# Tuning a nanobody against a DnaD domain protein

The starting design is a 121-residue nanobody that sits against a largely helical surface of its target, a DnaD domain protein from Halalkalibacter. All structures and binding effects here are computed, not measured in a laboratory.

Target sequence: MDLQQNQRKDSVTGLSEEEKVINYYETITLEKLLKERYEGSKLVKEDLEMIQELQSNFKLPDPVIKVLIDFVFITQDFQLPKFRIDQIASDWSRKKVSTVKQAMEFAKSELDYSRR

Starting design: QVQLVESGGGLVQAGGSLRLSCAASGYDFLINPMGWFRQAPGKEREGVAAMYTIFGITLYADSVKGRFTISRDKGKNTVYLQMDSLKPEDTATYYCAALPRLSLGATPLHWGQGTQVTVSS

Predicted structure:
């Protein structure tokens, strides 16, 4: 009952909005994420190779990599520039970013810094 | 399966305000980017505002910055476009759109039917 059960959490799943977002990144495959974001876009061979390098060259958990890619893609207008990916991946590796929540917090902080 | 339904359009005097709503089914605005687009007769469609809730990002076209505000209702899978200080050049059909990425220039995945906004002098 929405009026009587107007709680912060979804009564069907028992999850807050933050928990729903975390669960999204933890459960979606990278393939599905790319499909959802790149429909009608130009994801080229070089972009795929760069994603594979990211997975190989940085010790970041898979859900964190998904946050990083989604953040860069969303903010870079259909592009995954290697310089930007490497910059963020290196920074998050040094900071030992290990959870989706941490990755989201650092992504938001990066966005605030780069707003002009 | 994706349905986007706009409402709230109408006739308003210049300087007035309107709030547009978009209710969605089959498309979760918490997870997915969305945008508001508009098209005046004889003109190309243009992006007006966009939002990606995951990272708290909003974008606005230069022509509407400071006058329009995009927001979301957490409980209803509904987004709003608050339009203040309306001008005759804001007259257009306004569309809610599902976006593959956060850009005012993106080609939407899905469109709503549109709602007419007419701003008179």
């Amino acid at each position: 009952m929405d009026l009587q059960q107007n709680q912060r959490k979804d009564s069907v799943t028992g999850l807050s909005e933050e928990e729903k977002v975390i669960n999204y990144y933890e459960t979606i495959t990278l393939e599905k994420l790319l499909k959802e974001r790149y429909e009608g876009s130009k994801l080229v061979k070089e972009d795929l190779e760069m994603i594979q390098e990211l997975q190989s060259n940085f010790k970041l958990p898979d859900p964190v990599i998904k946050v990083l890619i989604d953040f860069v893609f969303i903010t870079q207008d259909f592009q995954l520039p290697k310089f930007r990916i490497d910059q963020i991946a290196s920074d998050w590796s040094r900071k030992k970013v290990s959870t989706v929540k941490q990755a989201m917090e650092f992504a938001k902080s990066e966005l605030d810094y780069s707003r002009r | 399966q994706v349905q986007l339904v706009e409402s709230g359009g109408g006739l308003v005097q210049a300087g007035g305000s309107l709030r547009l709503s978009c209710a969605a089914s089959g498309y979760d605005f918490l997870i997915n980017p969305m945008g508001w687009f508009r098209q005046a007769p004889g003109k190309e469609r243009e992006g007006v505002a966009a939002m990606y809730t995951i990272f708290g990002i909003t974008l606005y076209a230069d022509s509407v910055k400071g006058r329009f505000t995009i927001s979301r209702d957490k409980g209803k899978n509904t987004v709003y476009l608050q339009m203040d200080s309306l001008k005759p050049e804001d007259t257009a059909t306004y569309y809610c759109a599902a976006l593959p990425r956060l850009s005012l220039g993106a080609t939407p995945l899905h469109w709503g039917q549109g709602t007419q906004v007419t701003v008179s002098s």

Residues are numbered sequentially along each chain, without an antibody numbering scheme. In the binder's CDR1 loop, L30 and I31 lie around target V21. In CDR2, Y52, I54, F55 and I57 cover a stretch that includes target Y25, D70, I74 and L111. CDR3 reaches target E39, I74 and D77, and framework R72 forms a salt bridge with target E17.

Each round edits the binder and compares the result with the reference, the best design so far. Edits carry forward only when their variant becomes the reference.

## Round 1: I54K

Is the I54K variant a stronger binder than the starting design?

Prediction: Yes, stronger. In CDR2, I54 rests against target V21 and Y25. Lysine keeps both contacts, reaches target M104, and adds a hydrogen bond to Y25 and a salt bridge with D70. A greasy stem with a charged tip seems to suit this mixed site, despite the positive target R37 nearby. This variant becomes the reference.

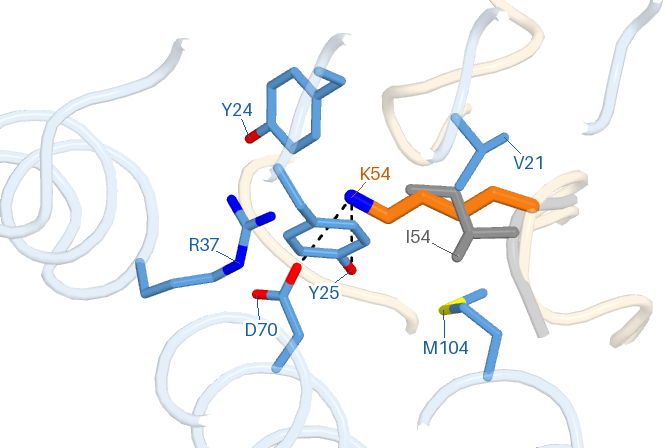
I54K, with the old side chain in gray, the new one in orange and target residues, including V21, Y25, R37 and D70, in blue. The close-ups each come from a single predicted structure, whose polar contacts are dashed; the text goes by what most predictions agree on, which may be fewer bonds.

## Round 2: I31F

Does I31F weaken binding?

Prediction: Yes, it does. In CDR1, I31 lies against target V21 and Y24. Phenylalanine adds target K20, but the binder shifts: K54 loses target M104, and F55 trades D70 and I74 for V67 and F71. The larger ring may be pushing CDR2 out of position.

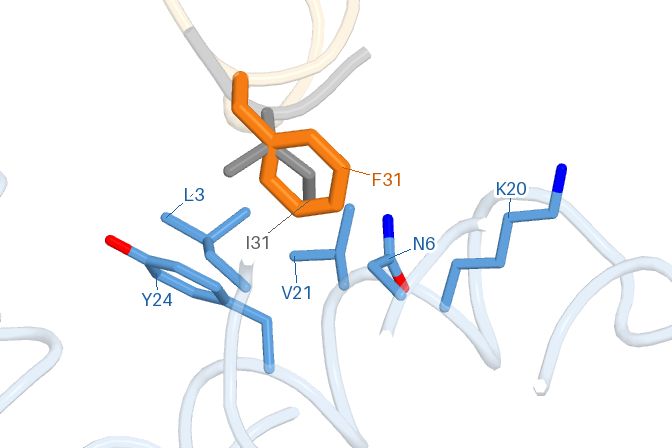
I31F near target K20, V21 and Y24.

## Round 3: L102V and G105R

True or false: L102V with G105R strengthens binding to the target.

Prediction: True, binding improves. Neither CDR3 position holds a consistent contact before or after, and binder Y52 loses its hydrogen bond to target R37, so the contacts do not explain the gain. Both edits enter the reference.

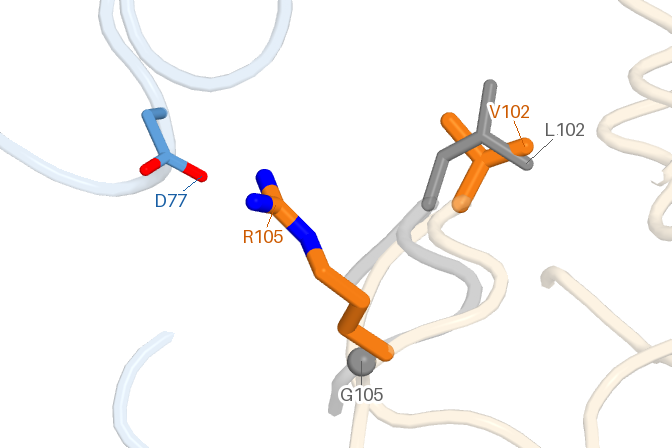
L102V and G105R, shown with target D77.

## Round 4: G56D and V102F

Suppose someone swaps in G56D and V102F. Would that be an upgrade for binding?

Prediction: Yes, an upgrade. Position 56 in CDR2 has no lasting contact as either glycine or aspartate. In CDR3, F102 just grazes target I74, where valine made no regular contact. That is too little to explain the gain or credit either edit. Both join the reference.

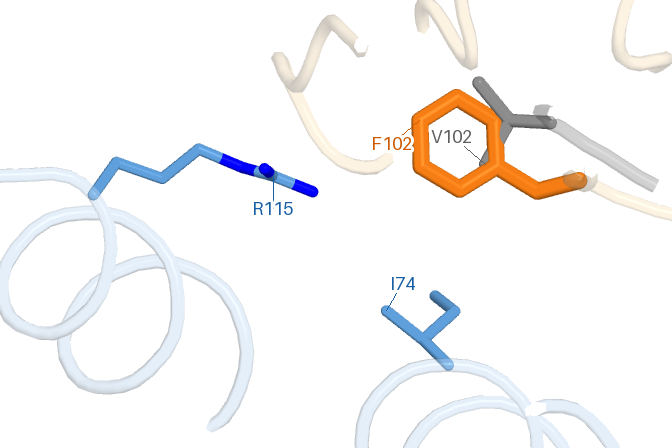
V102F near target I74 and R115.

## Round 5: D28F and L30F

Is this binder improved by D28F and L30F?

Prediction: It appears not; binding worsens sharply. In CDR1, D28 brushes target K20, and F28 loses that touch. L30 fits against target E17, K20 and V21, while F30 misses V21. Poorer nonpolar fit, the loss of an acid near a lysine, or both could be responsible.

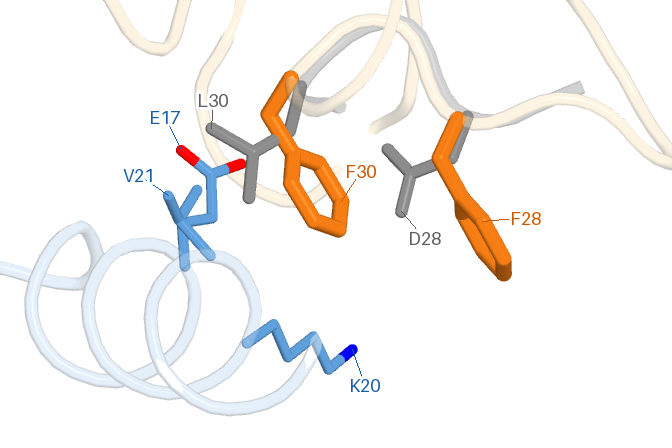
L30F and D28F with target E17, K20 and V21.

## Round 6: F55Y and P100T

Relative to the reference, would F55Y with P100T be expected to raise or lower binding?

Prediction: Lower it, most likely by a lot. In CDR2, F55 nestles among target D70, I74, M104, A107 and L111. Tyrosine leaves the first two for F71 and K108, making a backbone hydrogen bond with the latter. In CDR3, P100 rests on target E39, whereas threonine only skims F73 and I74. The added hydroxyl at 55 may suit this mostly nonpolar site poorly, but either edit could be costly.

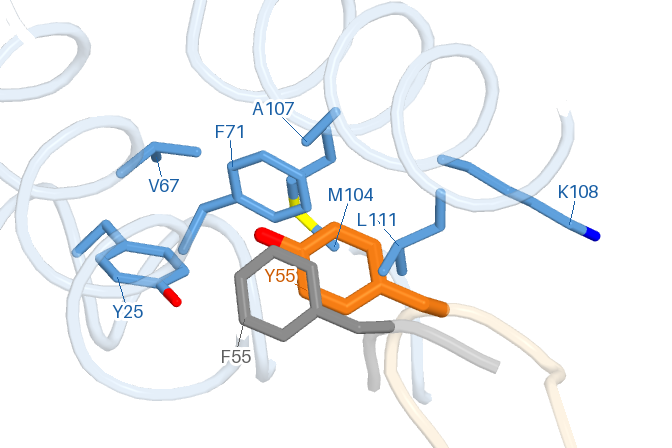
F55Y among target F71, M104, A107, K108 and L111.

## Round 7: K54V

Is the K54V variant a stronger binder than the reference?

Prediction: No, much weaker. Valine still meets target V21 and Y25, but gives up the hydrogen bond to Y25 and the salt bridge with D70. Binder F55 also loses target M104 and L111. New hydrogen bonds from binder I31 and Y52 evidently do not compensate. As in round 1, lysine's reach and polar tip seem to matter.

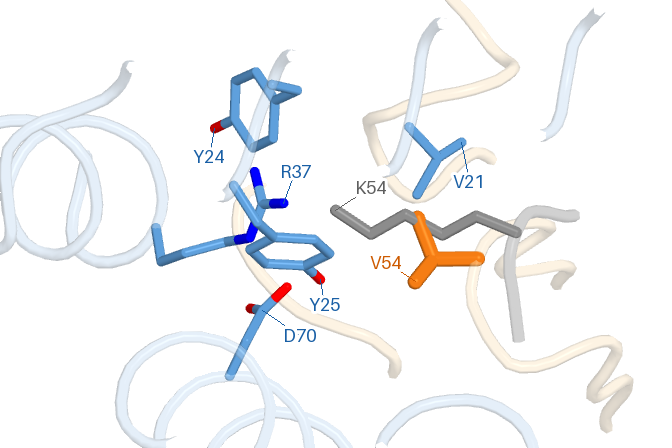
K54V with target V21, Y25, R37 and D70.

## Round 8: P100E

Does P100E weaken binding?

Prediction: Yes, it does. Proline lies against target E39. Glutamate leans on target R37 instead and brings its negative charge close to E39, while binder L109 also loses E39. Repulsion between the two acids is a plausible cause.

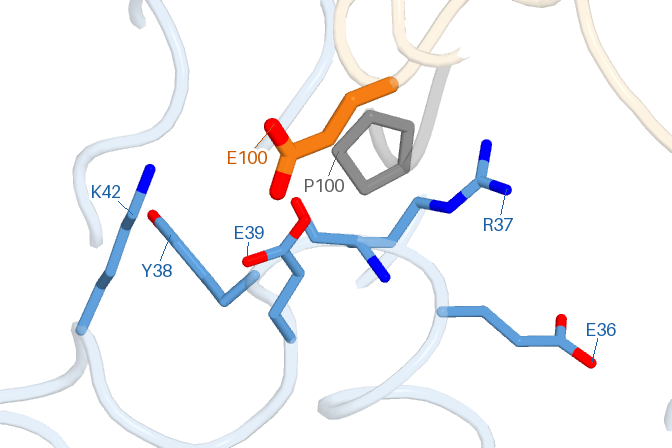
P100E near target E36, R37 and E39.

## Round 9: F55D and T58D

True or false: F55D with T58D strengthens binding to the target.

Prediction: False; binding gets far weaker. No reliable arrangement of the complex emerges, so new contacts cannot be read. T58 in CDR2 has no regular contact to lose, while F55 fills a largely hydrophobic site beside target D70. Putting an acid there is the likelier problem, though the edits are not separated.

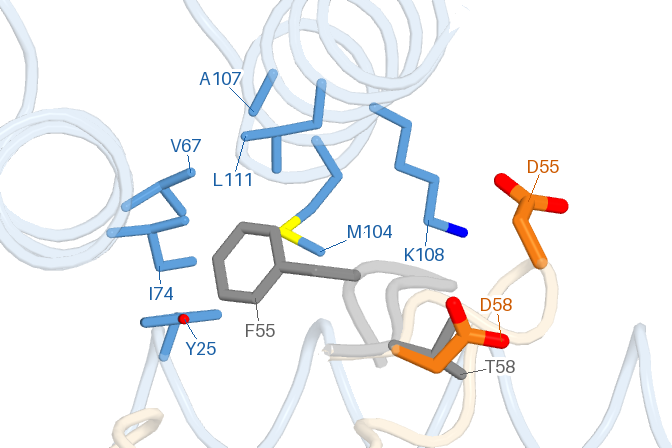
F55D and T58D, with the variant laid onto the earlier design's pose near target I74, M104, A107 and L111.

## Round 10: Y52R and R105A

Suppose someone swaps in Y52R and R105A. Would that be an upgrade?

Prediction: No, a steep downgrade. In the reference, Y52 of CDR2 leans on target I74, and R105 of CDR3 now forms a salt bridge with target D77. The edits remove both the ring and that charged side chain. The variant cannot be placed with confidence, and this round cannot divide the blame.

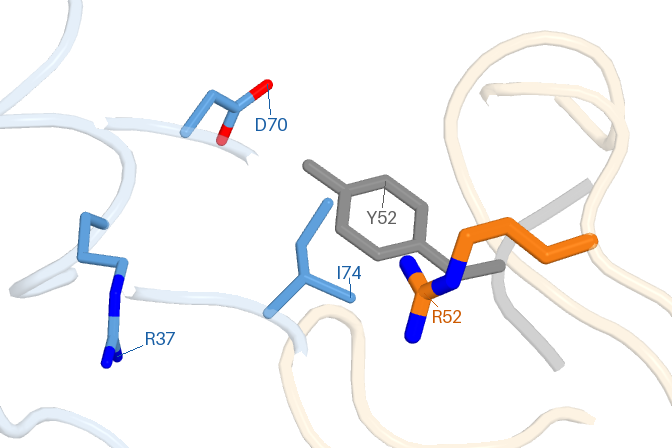
Y52R near target R37, D70 and I74.

## Round 11: P100Y and R105N

Is this binder improved by P100Y and R105N?

Prediction: It appears not; binding is about the same. Position 100 trades target E39 for E36, and asparagine at 105 drops the salt bridge with target D77. That bridge may be dispensable, or the tyrosine may offset its loss. The reference stays.

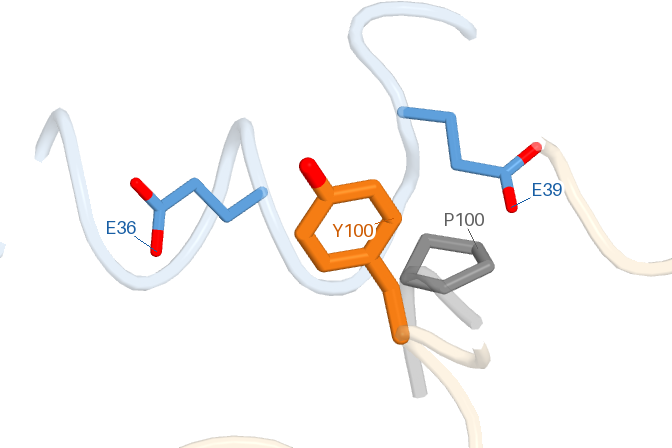
P100Y with target E36 and E39.

## Round 12: L30Y and I57L

Would L30Y with I57L be expected to raise or lower binding?

Prediction: Lower it, most likely. Y30 keeps target E17 and V21 but loses K20. In CDR2, L57 retains isoleucine's contacts with target I74 and L111 and adds R115. Binder D28 and D56 gain salt bridges with target K20 and K108, to no net benefit. As in round 5, a ring at 30 covers less of leucine's patch, although I57L may contribute too.

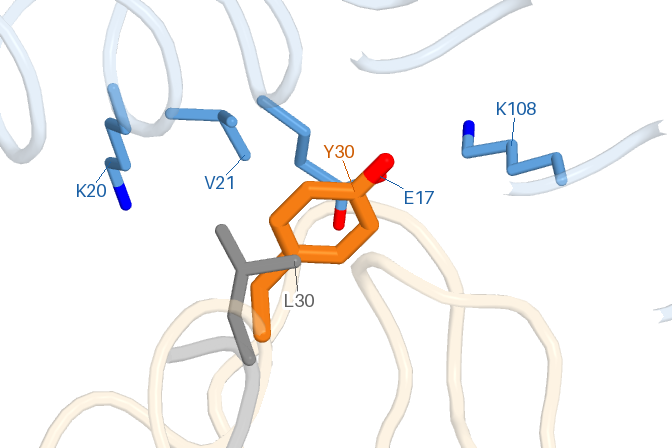
L30Y with target E17, K20 and V21.

## Round 13: F102R

Is the F102R variant a stronger binder than the reference?

Prediction: No, weaker. F102 only grazes target I74, while arginine lies against target R37, F73 and F78 and hydrogen-bonds to the R37 backbone. However, binder I57 loses target I74, and binder R101 leaves target F78 and sits near R37. Crowded positive charges and disturbed packing may outweigh the new contacts.

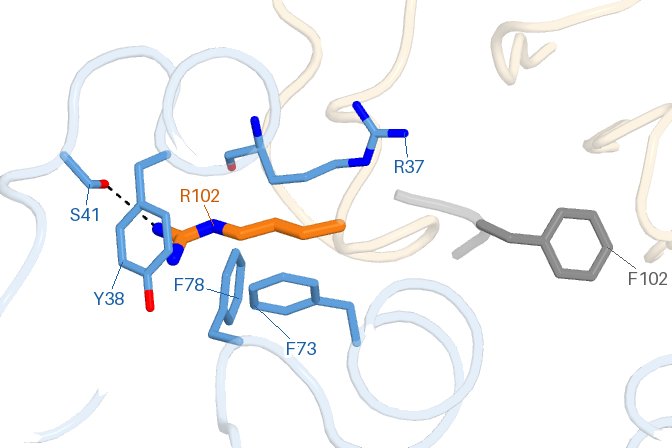
F102R near target R37, F73 and F78, with the old binder laid onto the new pose.

## Round 14: I57G

Does I57G weaken binding?

Prediction: Yes, severely. I57 sits against target I74 and L111. With no side chain, glycine scarcely reaches L111 and R115, and binder F55 loses L111 too. Isoleucine probably supplies nonpolar contact of its own while helping to seat the nearby ring.

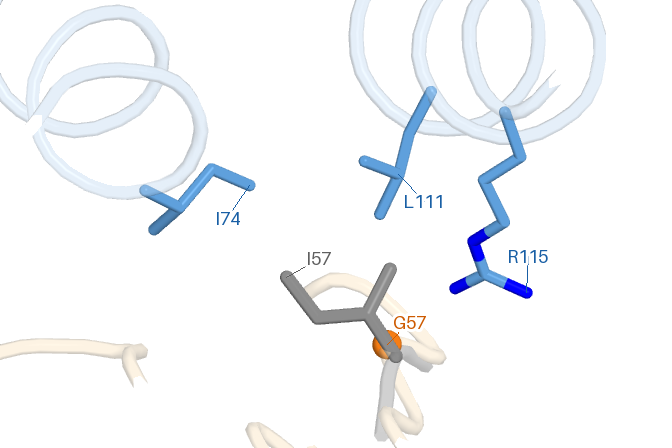
I57G with target I74, L111 and R115.

## Round 15: K54L and I57A

True or false: K54L with I57A strengthens binding to the target.

Prediction: False; binding gets much weaker. Leucine meets target V21, Y24 and Y25 but cannot make lysine's bonds to Y25 and D70. Alanine gives up target I74 and L111 for a faint touch on R115. Both losses echo the single edits of rounds 7 and 14, so both probably contribute.

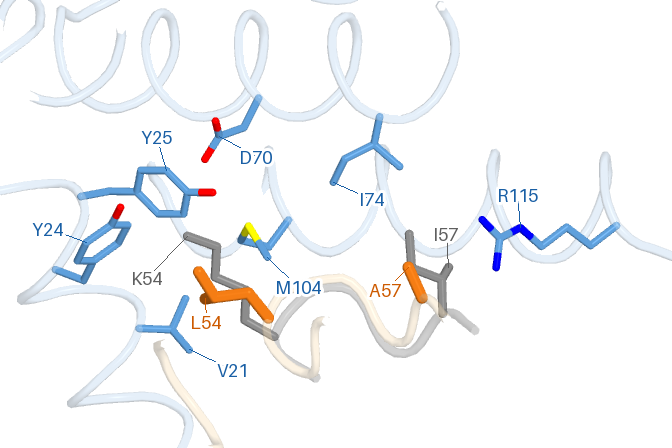
K54L and I57A with target V21, Y25, D70, I74 and R115.

## Round 16: F55H and R101D

Suppose someone swaps in F55H and R101D. Would that be an upgrade?

Prediction: No, a major downgrade. Histidine puts a smaller, more polar ring where F55 meets target M104, A107 and L111. Aspartate reverses the charge of R101 in CDR3, which rests on target F78, next to the acidic D77. Either could hurt, and the modelled complex is too uncertain to show how.

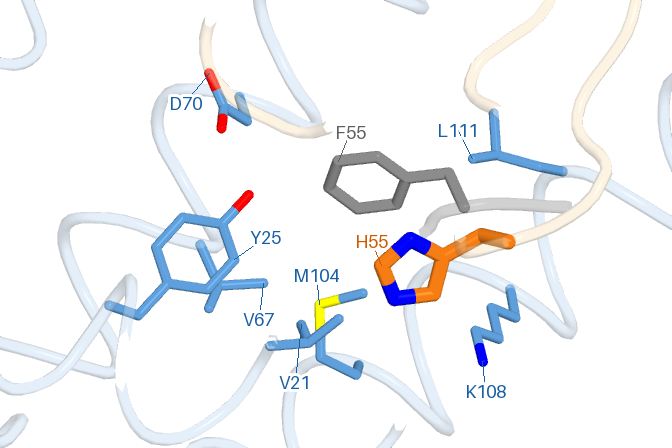
F55H, with the variant laid onto the earlier design's pose near target D70, M104 and L111.

## Round 17: D28T and F55R

Is this binder improved by D28T and F55R?

Prediction: It appears not; binding worsens greatly. Again no dependable placement emerges. D28 has only a glancing contact with target K20, while F55 is closely surrounded. A positive charge in that nonpolar site, near target K108, is the stronger suspect, although D28T is not tested alone.

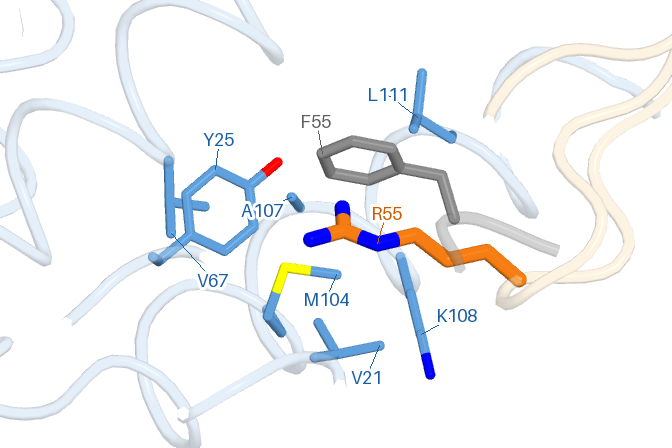
F55R, with the variant laid onto the earlier design's pose near target M104, A107, K108 and L111.

## Round 18: Y52R

Would Y52R alone be expected to raise or lower binding?

Prediction: Lower it, most likely by a wide margin. The complex has no trustworthy placement even with binder R105 intact, so Y52R is enough to account for round 10. Tyrosine offers a flat ring to target I74. Arginine may fit less well and add unwelcome positive charge near target R37 and binder K54.

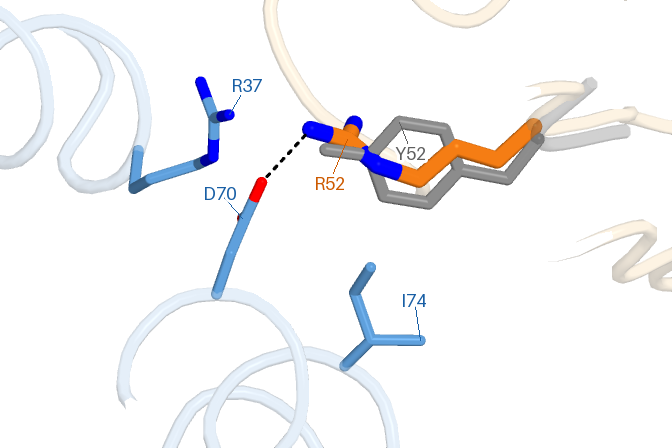
Y52R with target R37, D70 and I74.

## The final design

The best design is the reference from round 4, which differs from the start by I54K, G56D, L102F and G105R. It is predicted to bind far better than the starting design, and its modelled interface is confident.

Final sequence: QVQLVESGGGLVQAGGSLRLSCAASGYDFLINPMGWFRQAPGKEREGVAAMYTKFDITLYADSVKGRFTISRDKGKNTVYLQMDSLKPEDTATYYCAALPRFSLRATPLHWGQGTQVTVSS

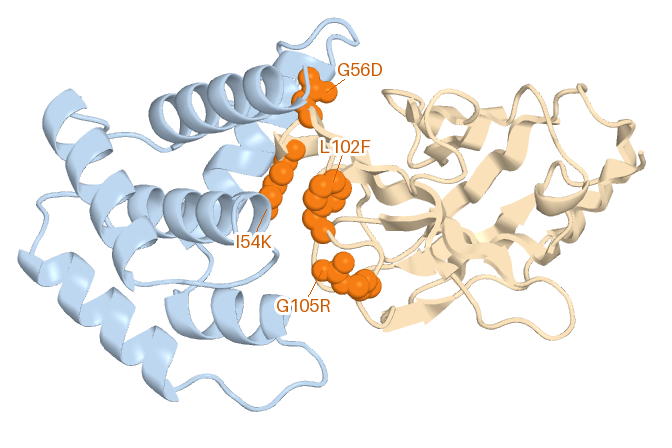
The final complex, with the target in pale blue, the binder in pale orange and side chains that differ from the start as orange spheres.

## What this target wants

The predictions favor an interface centered on CDR2. Binder position 54 does best with lysine, which lies along target V21 and Y25 and pairs with D70; purely nonpolar replacements fare worse. Position 57 needs nonpolar bulk against target I74 and L111, and position 52 prefers tyrosine to arginine beside I74. Phenylalanine is favored at 55, against target M104, A107 and L111. Every more polar replacement there accompanies a large predicted loss, though always alongside a second edit.

In CDR1, the predictions favor aliphatic side chains over rings around target V21, most directly at binder position 31. The gains involving binder positions 56, 102 and 105 come from paired edits and remain largely unexplained. Finally, the predictions argue against an acid at binder position 100, near target E39, and against arginine at 52 or 102, near target R37. Extra contacts at the edges do not reliably pay off when the central packing is disturbed.